Side-chain swaps in a minibinder against a TfoX N-terminal domain protein

The target was a TfoX N-terminal domain-containing protein from Planctomycetota.

Target sequence: MAYNEEISSRIFRLLRRRKGLSGKKMFGGFAYLLHGNLCCGVRDDYLILRVGPDAYQQFLQSPHTREFAPAGRVMRGWVVVEQEGFEGEDDLQRLITQAVDFTLSLPPKDAA

Starting binder sequence: SKDVEELKKLARQILALAVKALDEPLSKKEMREIKKLQRQHMKQRLKIYRKTGDEDVYGFYKLFKSKVEQEDYEDMLVQLYLVI

Predicted structure:
């Protein structure tokens, strides 16, 4: 299994009533999108969160949180959170709420 | 599977160009290259779909295509990371 399905299920329970939500399985993980914009992803046991450039430095200081740097390129506005950082539902809710709030601020990308 | 490994190889090639695109606009040549790789990636997804019947494999074709057309390299990078 390329990602922890319990994590994606926990996120779904927080997001299930959101308009424009879609979830997509990928070969290496799982992604949640809002109105066609990628909001967050699950890979292995960690989260990839779109927190946005304004909140980036604040969220980067959170416990168990690090830069997201695919191919060595740091992506400002995105963080990786290890499982220890969202063991509690309150922690997960706080993290997901920020990713949702930022993602909803973006222009919609897809009608479907 | 061998087909999935080829898909991931194409994804890594596209990701490298998308990383470049975050810092500066792609050249005309690079834009042609990324679109060529996108077509190859989509053909590979269709090949896997035809063998497996996995609708999730084919469903990402639409989402991925729109990101290149919109030059939305940030979303595309994260999607590709989740493929690899």
């Amino acid at each position: 299994m390329a990602y922890n399905e319990e994590i994606s299920s926990r996120i779904f329970r927080l997001l299930r009533r959101r308009k424009g939500l879609s979830g997509k399985k990928m070969f290496g993980g799982f992604a949640y999108l809002l109105h066609g914009n990628l909001c967050c992803g699950v890979r292995d046991d960690y989260l990839i969160l779109r927190v946005g450039p304004d909140a980036y430095q604040q969220f980067l200081q959170s416990p168990h949180t690090r830069e997201f740097a695919p191919a060595g390129r740091v992506m400002r506005g995105w963080v990786v959170v290890e499982q220890e950082g969202f063991e509690g539902e309150d922690d997960l809710q706080r993290l997901i709420t920020q990713a949702v709030d930022f993602t909803l601020s973006l222009p919609p990308k897809d009608a479907a | 599977s061998k087909d999935v490994e080829e898909l991931k190889k194409l994804a890594r090639q596209i990701l490298a160009l998308a990383v470049k695109a975050l810092d500066e606009p792609l050249s005309k040549k690079e834009m042609r290259e990324i679109k060529k790789l996108q077509r190859q990636h989509m053909k590979q997804r269709l090949k896997i779909y035809r063998k497996t019947g996995d609708e999730d494999v084919y469903g990402f074709y639409k989402l991925f295509k729109s990101k290149v057309e919109q030059e939305d390299y940030e979303d595309m990078l994260v999607q590709l990371y989740l493929v690899i």

All structures and binding effects described here were predicted by computation, not measured in a laboratory.

Step 1. With the starting design as the baseline, L7→K was made in helix 1, and predicted binding was greatly reduced. The leucine had rested against target F27, whereas the lysine hardly reached it. Binder V57 also lost contact with that ring, and binder D56 with target K25. A charged side chain probably disrupted the nonpolar cluster around F27, and the swap was dropped.

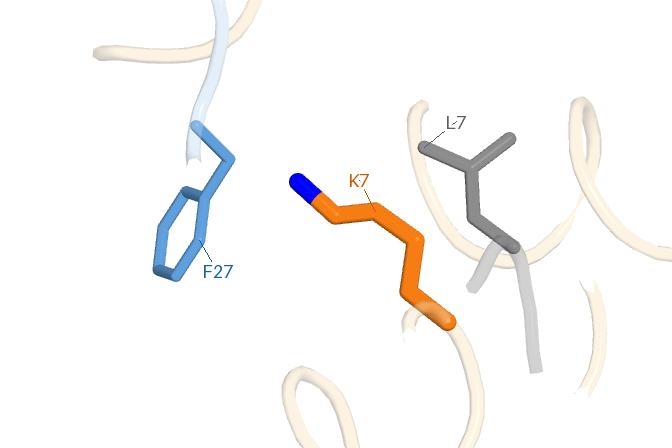
L7→K beside target F27, with the old side chain in gray, the new one in orange and the target in blue. Only one of the repeated predictions is pictured each time, with dashes for its possible hydrogen bonds; a bond that most other predictions lack is treated as absent in the text.

Step 2. The swap L22→Y, in helix 1, left predicted binding essentially unchanged. The leucine had touched target R73; the tyrosine lay against target M75 instead, while binder E74 lost its contact with that methionine. This looked like an even exchange along one target loop, and L22 stayed.

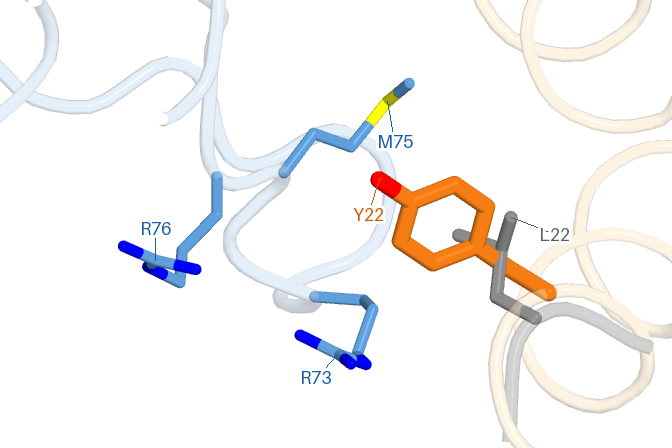
L22→Y with target R73, M75 and R76.

Step 3. With L77→A in helix 4, the modelled interface improved. Alanine still reached target M75, as leucine had, but the surrounding contacts shifted. Binder L15 met target P70, binder K20 met target R73, and binder L22 moved from R73 to M75, while binder V78 lost target F68. The smaller side chain may have let this target loop settle against helix 1. This design became the baseline.

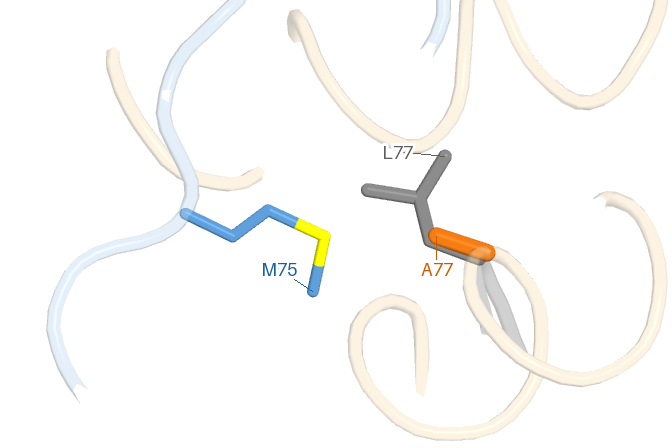
L77→A next to target M75.

Step 4. L15→H, in helix 1, was computed to be unfavorable. Histidine kept the contact with target P70, and binder V78 and Y81 gained target F68 and P70, respectively. However, target R73 lost its contact with binder K20 and its salt bridge with binder E24, and binder I48 parted from target F27. A polar ring probably suited the nonpolar proline less well than leucine, which was retained.

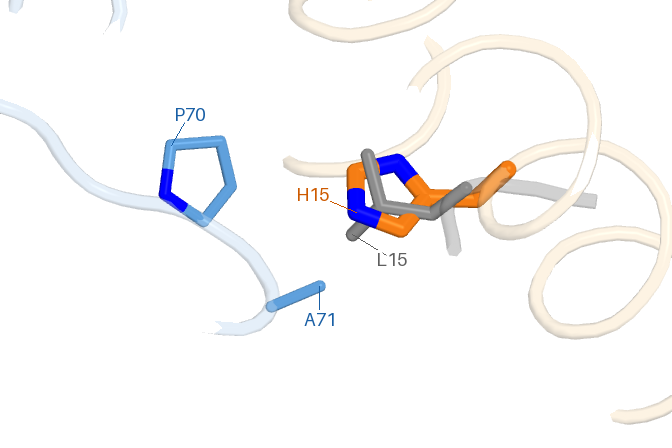
L15→H with target P70 and A71.

Step 5. After E74→T in helix 4, predicted binding was about the same. The glutamate had formed a salt bridge with target R50 and a hydrogen bond with target W78; threonine kept only the packing against W78. Those polar bonds apparently added little net benefit, perhaps because binder D75 also paired with R50. The baseline did not change.

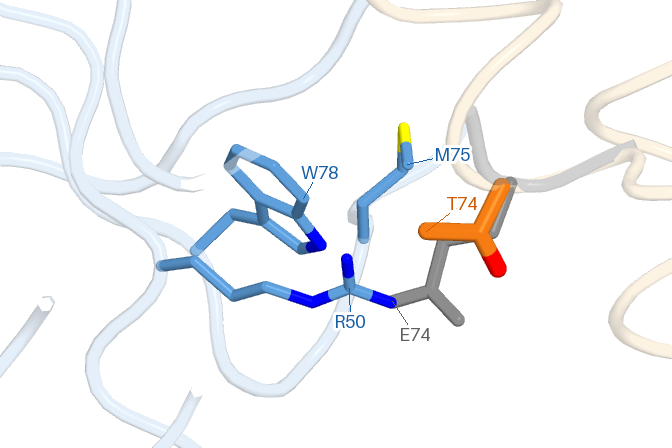
E74→T among target R50, M75 and W78.

Step 6. The variant carrying L15→K in helix 1 was predicted to bind far worse. Lysine touched target A71 as well as P70, and helix 4 gained contacts with target L38, F68 and P70, though binder I48 again lost target F27. The added contacts probably could not repay the cost of holding a charge against nonpolar residues. As with histidine, the result suggested a preference for a hydrophobic side chain, and L15 stayed.

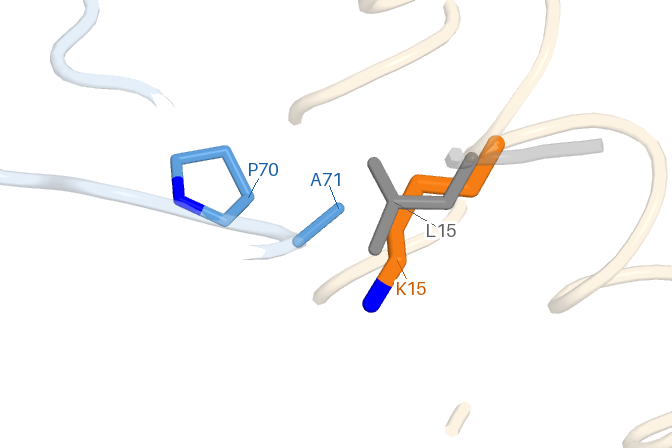
L15→K beside target P70 and A71.

Step 7. Y81→V, in helix 4, made little difference to predicted binding. The tyrosine had lain against target R43, Y46, I48 and F68 and formed a hydrogen bond with Y46. Valine kept the F68 contact and the bond from its own backbone to R43, and added target P70. Binder V19 also gained P70, and binder V78 regained F68, which may have offset the loss of the ring. The swap was not carried forward.

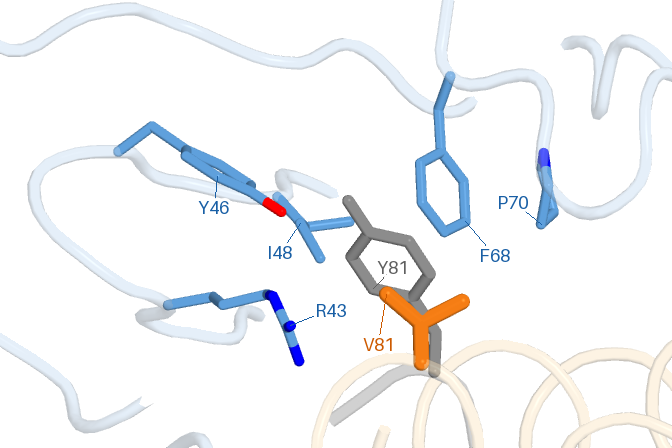
Y81→V with target R43, Y46, I48, F68 and P70.

Step 8. The helix 1 swap D23→Y was computed to be roughly neutral. The aspartate's salt bridge with target R73 gave way to packing against target R73 and V74 and a hydrogen bond to the V74 backbone. Binder Y81 also reached target P70. The two ways of holding the loop seemed comparable, and D23 remained.

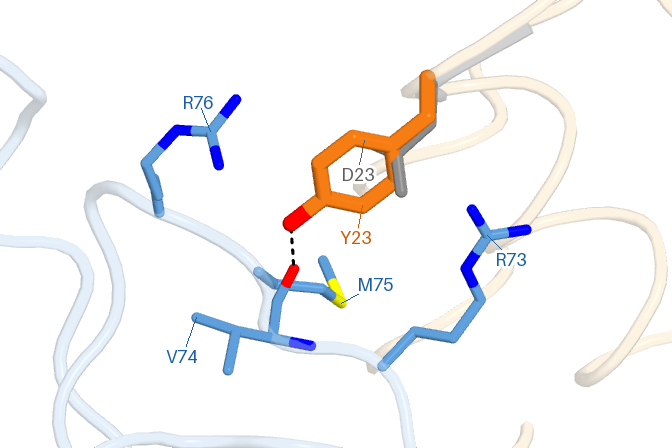
D23→Y alongside target R73, V74, M75 and R76.

Step 9. With Y81→F in helix 4, the modelled interaction was about as strong as before. Removing the hydroxyl cost the hydrogen bond to target Y46 but preserved the ring's other contacts and the backbone bond to target R43. The hydroxyl therefore appeared dispensable, although the baseline kept its tyrosine.

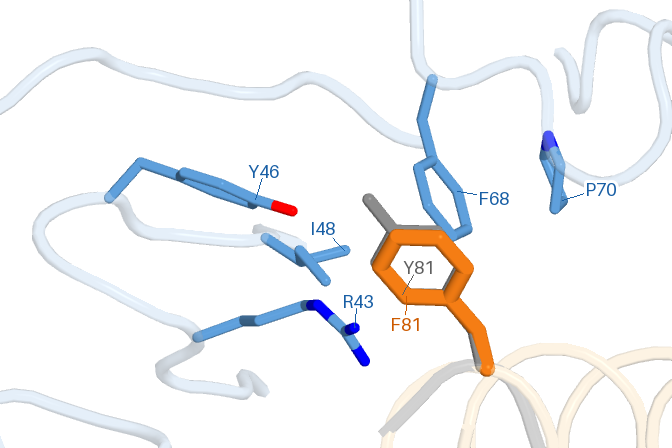
Y81→F among target R43, Y46, I48, F68 and P70.

Step 10. With F60→Q in helix 3, the modelled interaction got stronger. Like phenylalanine, glutamine lay against target M26 and F27, but it also formed a hydrogen bond to the backbone of target K25. Elsewhere, binder Y81 gained target P70 and binder L63 lost target K24. The amide probably helped by satisfying an exposed backbone group on the target strand, which a phenyl ring could not do. The swap joined L77→A in the baseline.

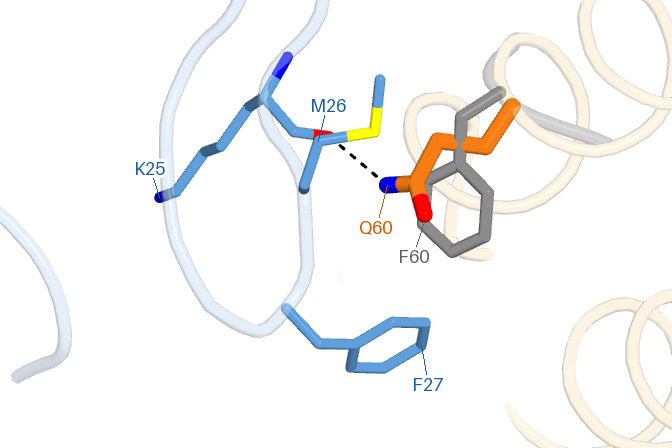
F60→Q with target K25, M26 and F27.

Step 11. When D72→Y was made in the loop before helix 4, the modelled interface deteriorated. The aspartate had formed a salt bridge with target K109, while the tyrosine found no lasting partner. Binder V19, Q60 and L63 lost target M75, F27 and L33, respectively, although binder Q79 gained target L38. The charge pair may have helped seat the binder as a whole, and D72 was kept.

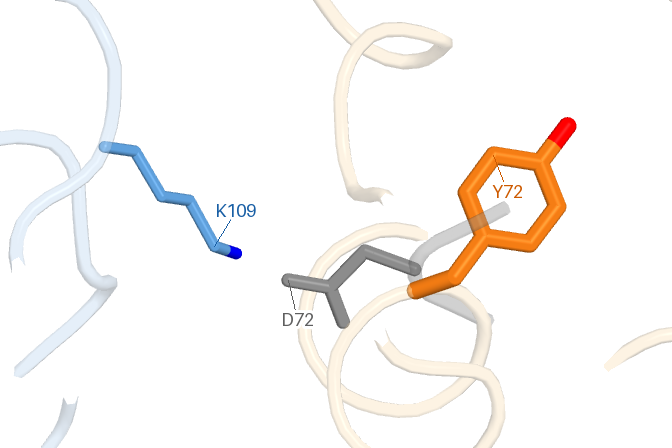
D72→Y and target K109.

Step 12. E74→P, early in helix 4, left predicted binding much as it was. Proline gave up the glutamate's bonds to target R50 and W78 and only grazed those residues and M75. As with threonine, the bonds seemed expendable, and proline is often tolerated in the first turn of a helix. The baseline stood.

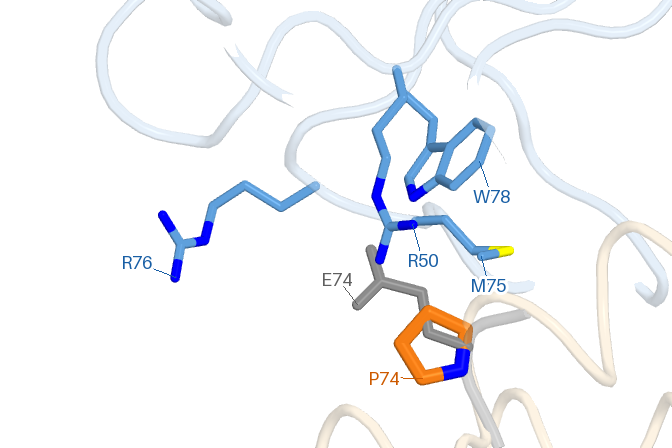
E74→P with target R50, M75, R76 and W78.

Step 13. The variant with V4→L in helix 1 was predicted to bind about as well as the baseline. Both side chains leaned on target F27, and the longer one found no new partner. Either aliphatic residue seemed sufficient there, and V4 stayed.

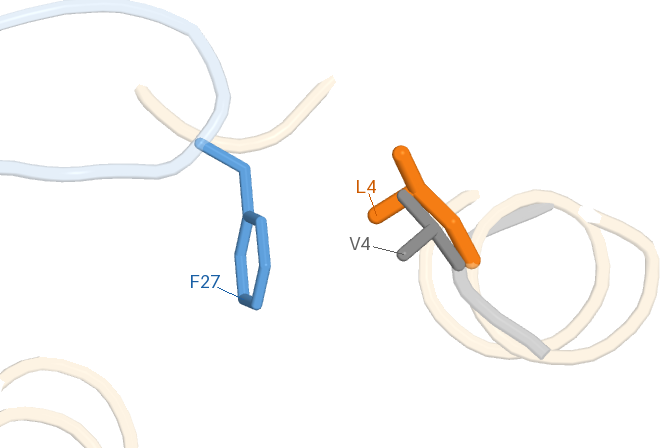
V4→L next to target F27.

Step 14. Y81→D, in helix 4, had no clear effect on predicted binding. Aspartate kept the backbone bond to target R43 and the contacts with target F68 and P70, but lost the side-chain contacts with target R43, Y46 and I48. Binder Q60 and V83 also drew away from target F27, and binder L82 from target G29. Since valine, phenylalanine and aspartate were all tolerated, the backbone bond they shared may have mattered more than the side chain. The swap was not adopted.

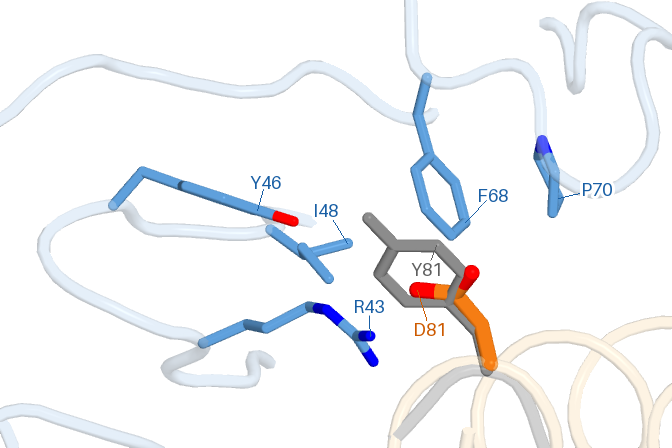
Y81→D with target R43, Y46, I48, F68 and P70.

Step 15. V78→Y, in the middle of helix 4, was computed to be strongly unfavorable. Valine had sat against target L38, M75 and W78. Tyrosine lost M75 but reached target C40, I48 and F68, and formed hydrogen bonds to the backbones of target G41 and I48. These added contacts did not explain the result; the large ring may have crowded a pocket better sized for valine. V78 was retained.

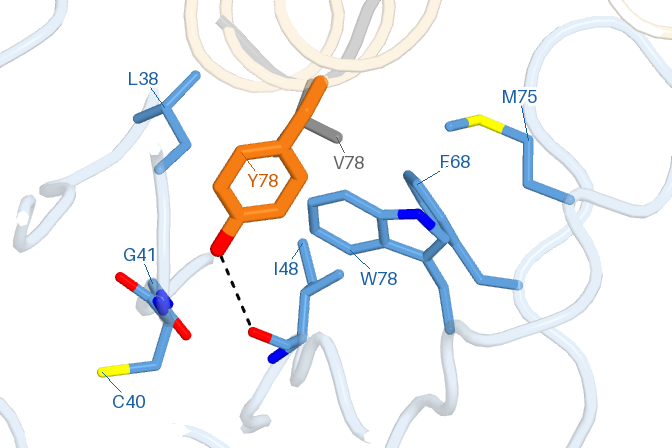
V78→Y among target L38, C40, G41, I48, F68, M75 and W78.

Step 16. After R45→F in helix 2, predicted binding was improved. Both side chains only brushed target F27, so direct contact did not account for the gain. Binder Q60, however, added packing against target K25 and a hydrogen bond to the F27 backbone, while binder Y81 lost target P70 and binder L82 stopped packing against target G29. Replacing a charge near F27 with a nonpolar ring may have helped that part of the target settle against Q60. This design became the baseline.

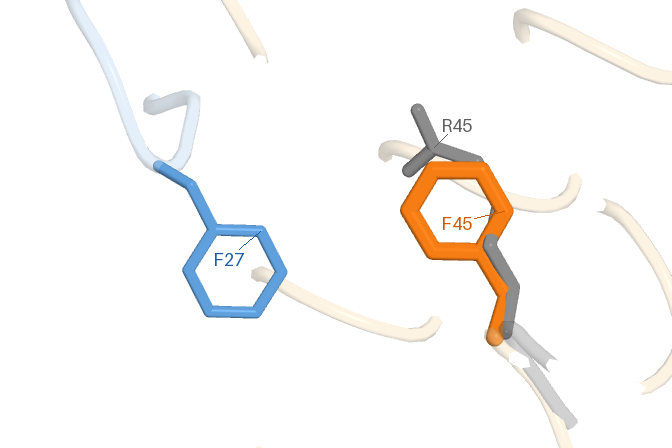
R45→F near target F27.

Step 17. The charge reversal K8→D, in helix 1, left predicted binding practically unchanged. Lysine had only skimmed target F27, and aspartate made no persistent contact with the target. Binder F45 closed in on F27 and the backbone of binder I84 bonded to target R43, without evident benefit. Position 8 seemed peripheral, and the swap was not kept.

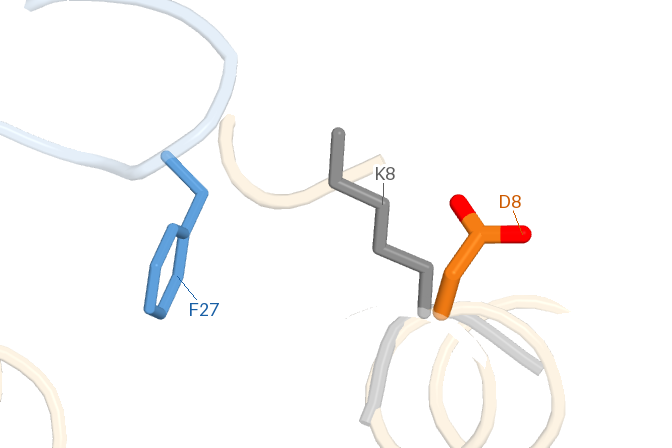
K8→D and target F27.

The best design was the one from step 16, which combined L77→A, F60→Q and R45→F. It was predicted to bind far better than the starting design, and its interface was modelled with confidence.

Final binder sequence: SKDVEELKKLARQILALAVKALDEPLSKKEMREIKKLQRQHMKQFLKIYRKTGDEDVYGQYKLFKSKVEQEDYEDMAVQLYLVI

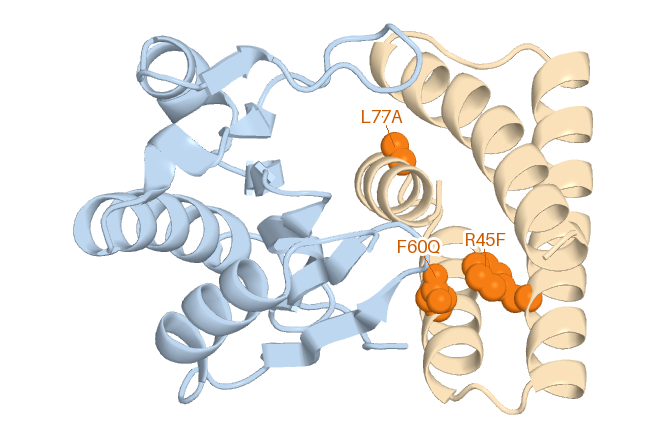
The whole final complex, with the target in pale blue, the binder in pale orange and the changed side chains F45, Q60 and A77 as orange spheres.

Overall, the predictions favored nonpolar surroundings for target F27, supplied by binder V4, L7, I48, V57 and V83, with phenylalanine preferred to arginine nearby at position 45. They also favored leucine at binder position 15, facing target P70 and A71. Polar side chains were preferred at binder position 60, where glutamine bonded to the target backbone, and at 72, where aspartate paired with target K109. In helix 4, compact side chains fared better: alanine at 77 beside target M75, and valine at 78 against target L38 and W78. Binder K67, D75 and L82 also bonded to the target backbone, but were never varied.

Binder positions 4, 8, 22, 23, 74 and 81 accepted the swaps tried with little predicted effect. The choices the predictions argued against were lysine at 7, lysine or histidine at 15, and tyrosine in place of either the acid at 72 or the valine at 78, even when the new side chain touched more of the target.